# A minibinder against a UspA domain-containing protein

An aspartate, one of a row of acidic side chains along a helix, sat at the centre of the site on the target, a UspA domain-containing protein from Streptosporangiaceae. A cysteine-bearing helix and a proline-rich loop lay alongside.

Target sequence: MTEPRRIVIGYDGSDFSMQALDWAMDEAELRKLSLTLTHAWRWPYGESDDGAKLHLRKAAEHVLHHGADCARACSTIVDVATDLHEGSAAQRLVELSADAELVVVGSRGLSAPARSVIGSVTAAVAARARSPVIIVRGAGPLPVPLHPGPVVVGLKNTTADEVLDFAFHEAALRRLRLRVIHAGYPRLLTWGVAMASLPDPDDSRRACQERLNERLAPWQEKYPEVPVDAAVTMSAPKEALGAAAAKATLIVAGTGRTARRTGRLGVITRSLVRHASCPVAVVAPLEGAEPC

Starting binder, 82 residues: GIEEIARRLHAAIRERDAAAFREAASELRRALEESGGISESFRESVLEFIRKLAASPPSNPEYEDEAARAVYSLYIFLRRNR

All structures and binding effects here were computed rather than measured, and they may be mistaken. Each variant was made by mutating the template, the best binder up to that point, and was compared with it.

## The acidic helix and its neighbours

The first variant changed binder glutamate 66 to phenylalanine and tyrosine 72 to serine, both in helix 4. Glu66 had only grazed target His62, whereas Tyr72 had lain against target Asp15, Met18, Gln19, Pro141 and Leu142 and hydrogen-bonded to the Pro141 backbone. This binder was predicted to engage the target far less tightly than the template. It could not be placed reliably. Losing the ring was a plausible cause, although the mutations were not separated.

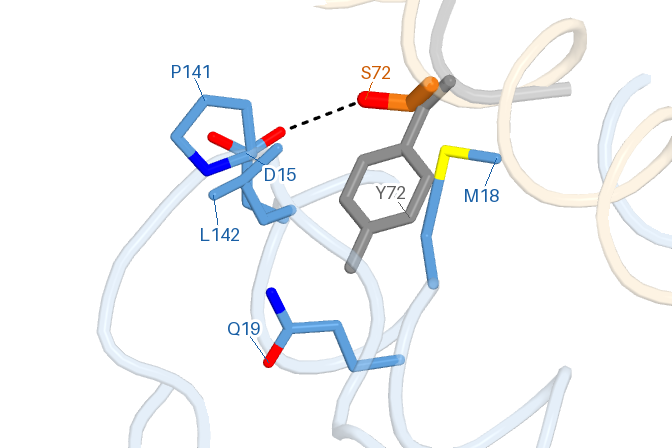
Tyrosine 72 (gray) to serine (orange), with target Asp15, Met18, Gln19, Pro141 and Leu142 in blue. Throughout, dashed lines are the polar contacts of just the one model drawn; the text goes by what most predictions agree on, which may be fewer bonds.

Arginine 14 to asparagine, in binder helix 1, was paired with glutamate 66 to lysine. Arg14 had formed a salt bridge with target Asp15, and Glu66 had brushed target His62. Once both were introduced, the modelled interaction weakened greatly. No dependable complex emerged. Asparagine could not have kept the charge pairing, but the lysine may also have contributed.

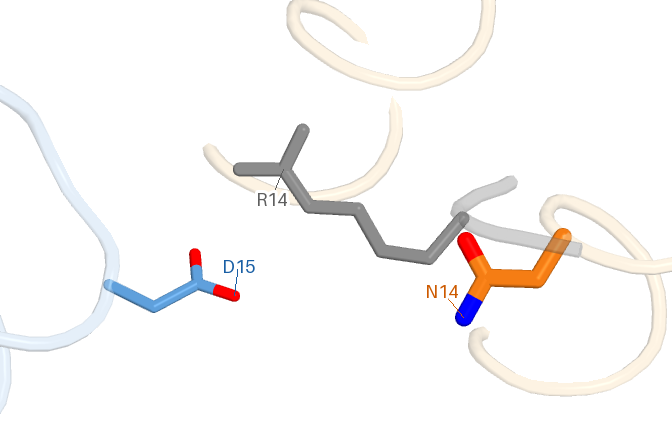
Arginine 14 to asparagine, beside target Asp15.

Arginine 69 to glutamine came with arginine 80 to alanine, both in helix 4. Arg69 had rested on target Gly13 and His66. Arg80 had formed salt bridges with target Asp22, Asp26 and Glu29, touched Met25 and Cys74, and hydrogen-bonded to the Cys74 backbone. The variant's computed grip loosened sharply, leaving its position uncertain. The lost salt bridges were a likely factor, though either mutation could have mattered.

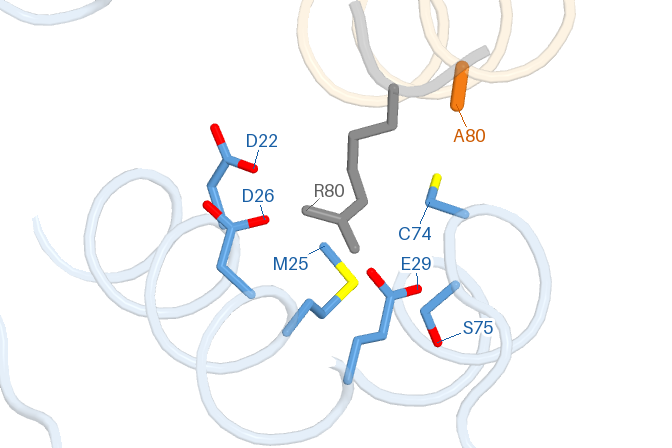
Arginine 80 to alanine, overlaid on the template's pose near target Asp22, Asp26 and Glu29.

Arginine 79 to histidine altered a helix 4 residue that had formed a salt bridge with target Asp22. In the prediction, it seemed to hurt binding badly. No trustworthy contacts could be read, but histidine, shorter and mostly neutral, was probably a poor partner for the aspartate.

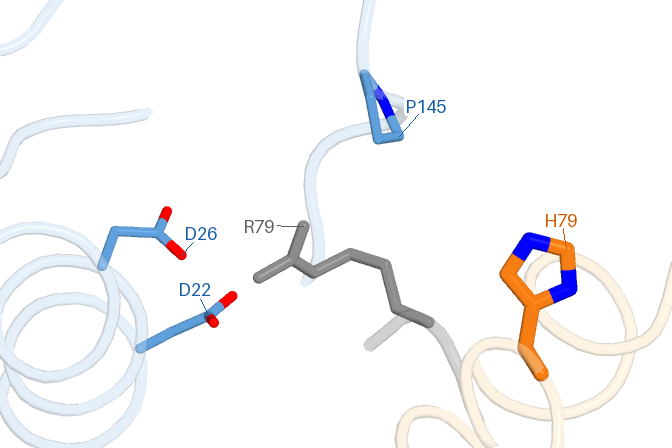
Arginine 79 to histidine, overlaid on the template's pose near target Asp22, Asp26 and Pro145.

Arginine 80 to leucine changed only the binder's partner for target Asp22, Asp26 and Glu29. Predicted affinity fell steeply, and the binding arrangement was unresolved. Leucine could mimic arginine's hydrocarbon stem, but presumably offered the three acids nothing.

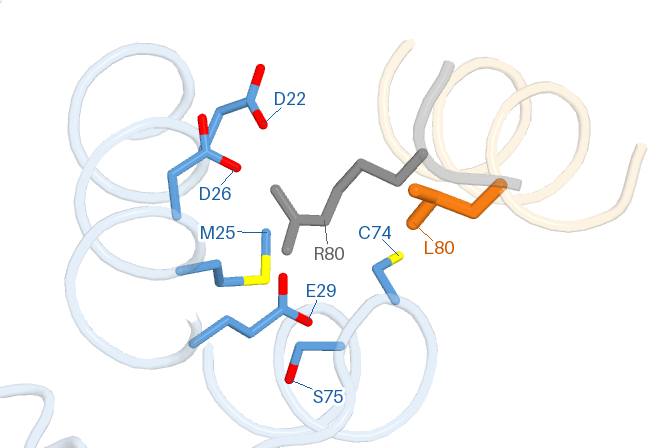
Arginine 80 to leucine, overlaid on the template's pose near target Asp22, Met25, Asp26 and Glu29.

## Target Ala73 and the proline-rich loop

Phenylalanine 42 to isoleucine lay in binder helix 3, where the ring had made no consistent target contact. The binder bearing it was predicted to engage the target more tightly than the template. Ile42 settled against target Ala73, while binder Tyr72 and Tyr75 gained packing against target Pro143. The smaller, branched side chain may have allowed closer seating. This variant became the template.

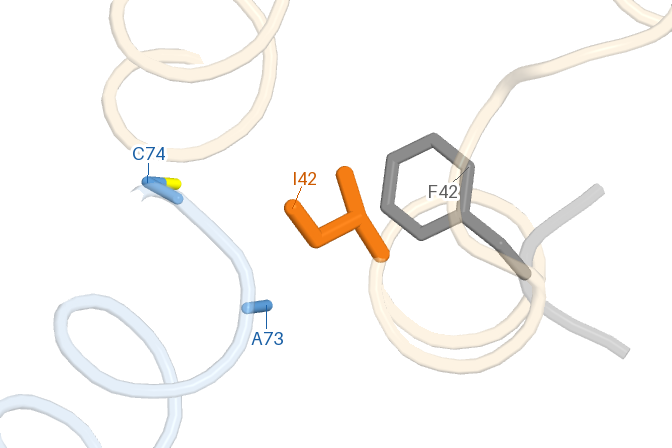
Phenylalanine 42 to isoleucine near target Ala73 and Cys74, with the old binder overlaid on the new pose.

Arginine 14 to methionine was combined with tyrosine 75 to serine, in helix 4. Arg14 had paired with target Asp15, and Tyr75 had leaned on target Pro143. With these introduced, the computed interaction weakened severely, and no credible placement remained. Loss of the charge, the nonpolar contact or both could have been responsible.

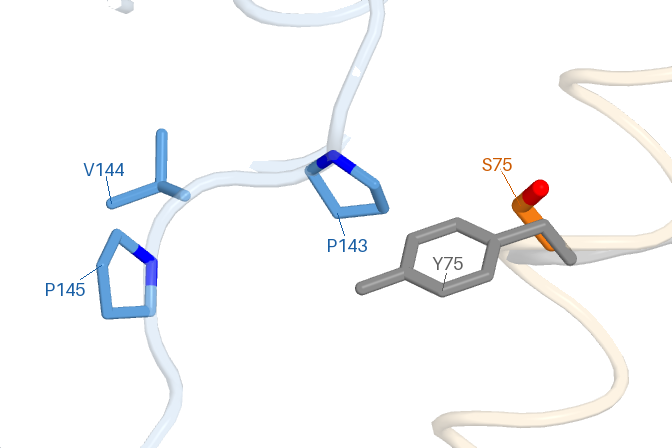
Tyrosine 75 to serine, beside target Pro143, Val144 and Pro145.

Serine 39 to methionine, in a binder loop, accompanied tyrosine 72 to isoleucine. Ser39 had skimmed target Ala73, and Tyr72 had covered target Asp15, Met18 and Pro143. The modelled grip loosened. Met39 found no lasting partner, and Ile72 kept Asp15 and Met18 but missed Pro143. Binder Ile42 lost target Ala73, while Arg80 gained packing against target Cys74. Isoleucine's shorter reach may have mattered, but its share could not be isolated.

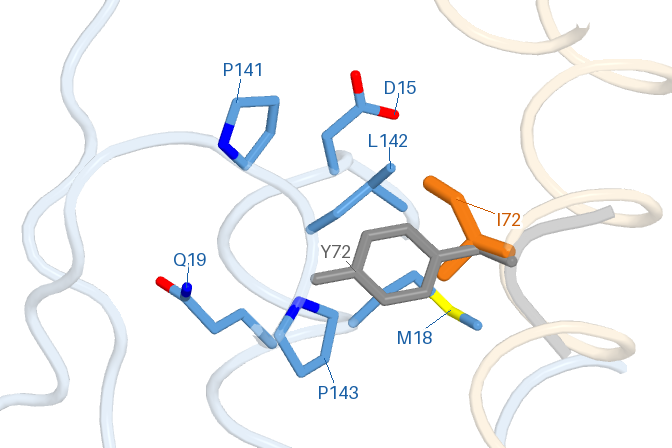
Tyrosine 72 to isoleucine, near target Asp15, Met18 and Pro143.

Tyrosine 72 to phenylalanine removed just the hydroxyl from the ring that met target Asp15, Met18 and Pro143. This appeared to hurt predicted binding. Phe72 touched target Asp15, Met18, Gln19 and Pro141, but not Pro143. The hydroxyl may have secured the ring against the loop, as the starting design's hydrogen bond to the Pro141 backbone suggested.

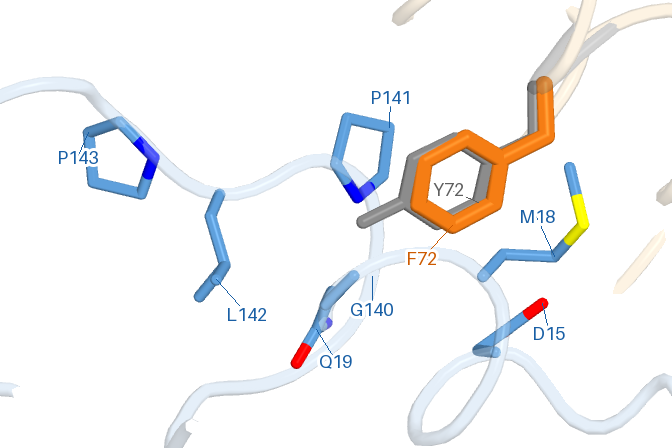
Tyrosine 72 to phenylalanine, among target Asp15, Met18, Gln19, Pro141 and Pro143.

Serine 39 to proline changed the loop residue that lightly touched target Ala73. Predicted affinity went up. Pro39 touched Ala73 just as lightly, so the contacts did not explain the result, though proline may have stiffened the loop. Pro39 joined Ile42 in the template.

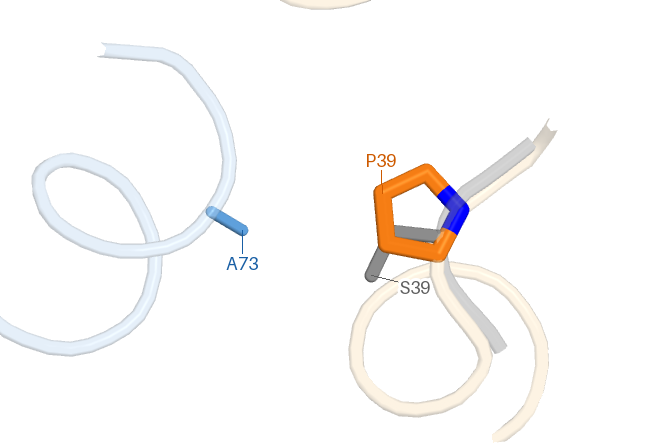
Serine 39 to proline, beside target Ala73.

Isoleucine 42 to lysine replaced the side chain resting on target Ala73. This binder was expected to engage the target less tightly than the template. Lys42 hardly reached Ala73, although binder Ile76 picked up target Met25. A flexible, charged residue probably suited alanine's methyl group less well.

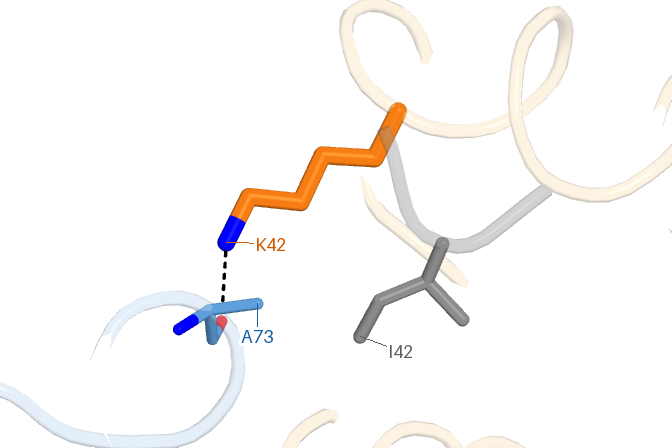
Isoleucine 42 to lysine beside target Ala73, with the old binder overlaid on the new pose.

## The face of binder helix 4 and its flanks

Arginine 7 to tyrosine, in helix 1, came with isoleucine 76 to asparagine, in helix 4. Arg7 had lain along target Leu142, and Ile76 against target Asp22 and Cys74. Once they were introduced, the predicted interaction weakened drastically, with no reliable geometry. A polar residue in the middle of the interface may have been costly, but the tyrosine could not be ruled out.

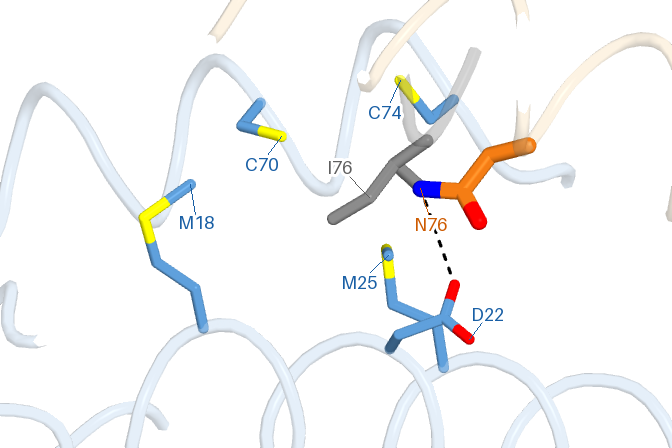
Isoleucine 76 to asparagine, among target Met18, Asp22, Met25, Cys70 and Cys74.

Histidine 10 to phenylalanine, in helix 1, was paired with tyrosine 72 to lysine. His10 had hydrogen-bonded to target Asp15 and touched Pro141, while Tyr72 had spanned the target's acidic helix and proline-rich loop. The computed grip became far looser, and the model settled on no clear arrangement. Both mutations removed groups serving Asp15 and Pro141, so either may have contributed.

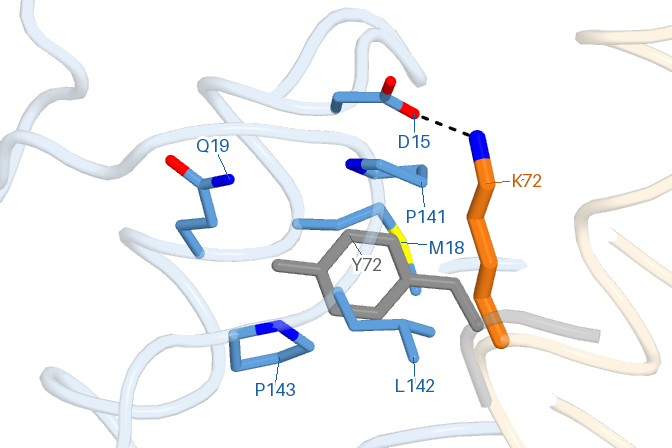
Tyrosine 72 to lysine, near target Asp15, Met18, Gln19 and Pro141.

Arginine 79 to glutamine put a neutral amide where the binder had formed a salt bridge with target Asp22. It seemed very harmful to modelled binding. The new contacts were uncertain, but together with the histidine variant it suggested that polarity could not replace arginine's charge and reach.

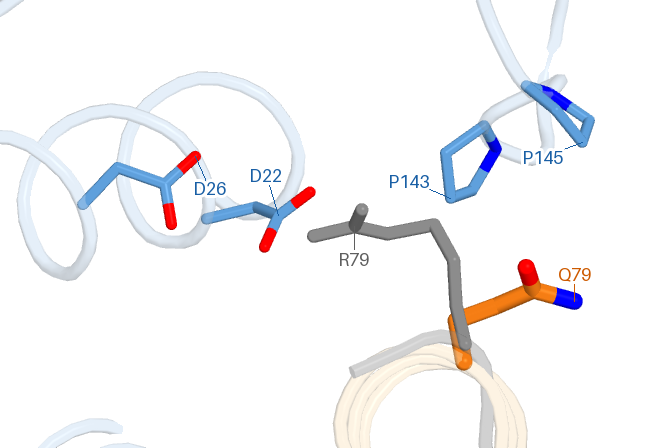
Arginine 79 to glutamine, near target Asp22, Asp26 and Pro143.

Arginine 80 to asparagine replaced the residue linking target Asp22, Asp26, Glu29 and the Cys74 backbone. Predicted affinity dropped a long way, and the binder had no well-defined placement. A short, uncharged amide was unlikely to span those partners.

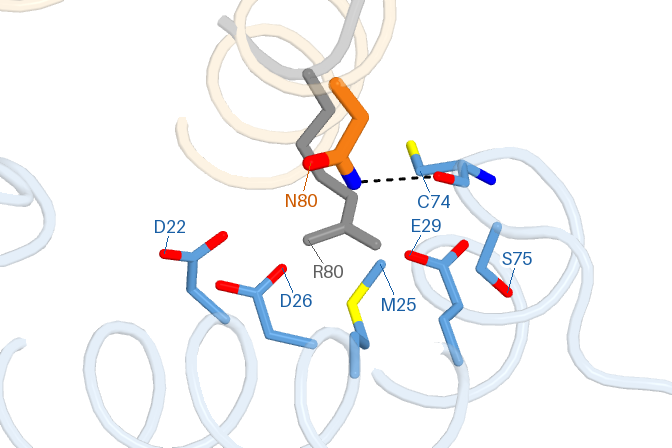
Arginine 80 to asparagine, facing target Asp22, Asp26, Glu29 and Cys74.

Arginine 80 to threonine set a small hydroxyl-bearing residue where arginine had met the same partners and target Met25. This binder was predicted to engage far less tightly than the template. Its complex was also unresolved. As with the other replacements here, the missing length and positive charge were the likely reason.

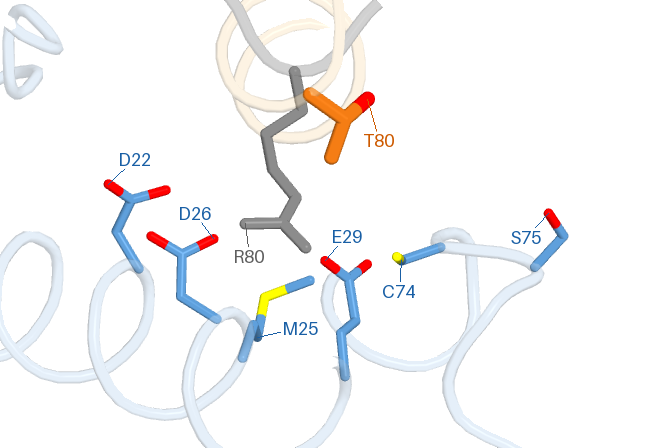
Arginine 80 to threonine, facing target Asp22, Met25, Asp26 and Glu29.

Phenylalanine 49 to glycine, in helix 3, accompanied tyrosine 75 to leucine. Phe49 had lacked a regular target contact, and Tyr75 had lain against target Leu142 and Pro143. Once both were introduced, the modelled interaction strengthened. Gly49 also had no steady partner, Leu75 kept only Pro143, and binder Ser73 lost its hydrogen bond to target His66. These contacts did not account for the gain, and neither mutation could be credited alone. Both were carried forward.

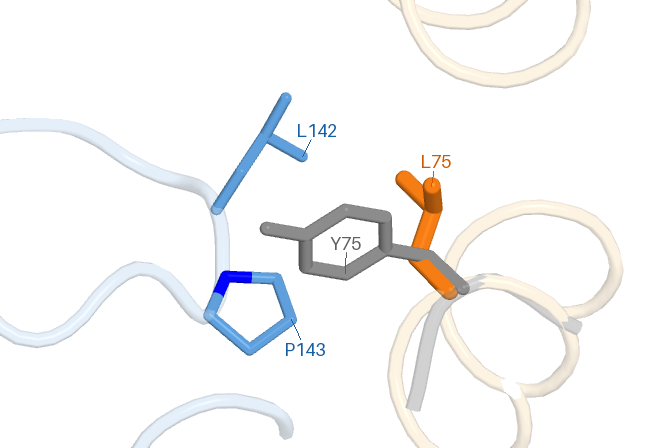
Tyrosine 75 to leucine, beside target Leu142 and Pro143.

## The whole interface

The best design carried serine 39 to proline, phenylalanine 42 to isoleucine, phenylalanine 49 to glycine and tyrosine 75 to leucine. Its predicted binding ranked far above that of the starting binder, and its interface was modelled with confidence.

Final sequence: GIEEIARRLHAAIRERDAAAFREAASELRRALEESGGIPESIRESVLEGIRKLAASPPSNPEYEDEAARAVYSLLIFLRRNR

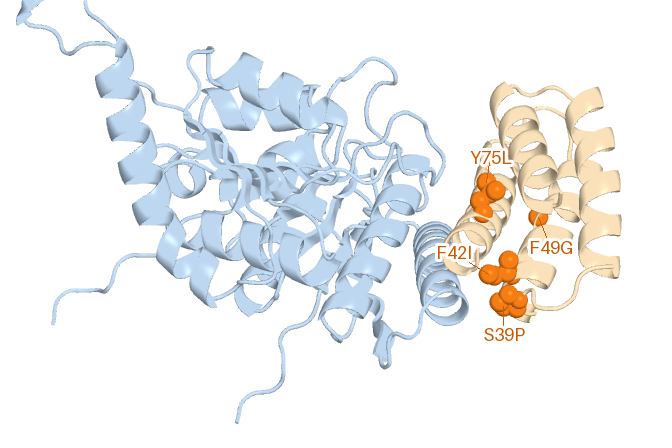
The final complex, with the target pale blue, the binder pale orange and side chains that differ from the start as orange spheres.

The predictions favored long, positive side chains facing the target's acidic helix. Binder Arg79 paired with target Asp22 and Asp26, and Arg80 with those two and Glu29. Every replacement tried at either position, polar or nonpolar, was heavily penalized. Binder Arg14 and His10 served target Asp15, although they were changed only alongside other residues.

Between that helix and the proline-rich loop, the predictions preferred tyrosine at binder position 72, even over phenylalanine. Around it, the favored design used compact nonpolar residues: Ile76 against target Met18 and Cys74, Leu75 against target Pro143, and Ile42 and Pro39 against target Ala73. Phenylalanine and lysine both fared worse than isoleucine at position 42. Small polar residues at binder positions 72, 75 and 76 also looked best avoided, though that evidence came only from paired mutations.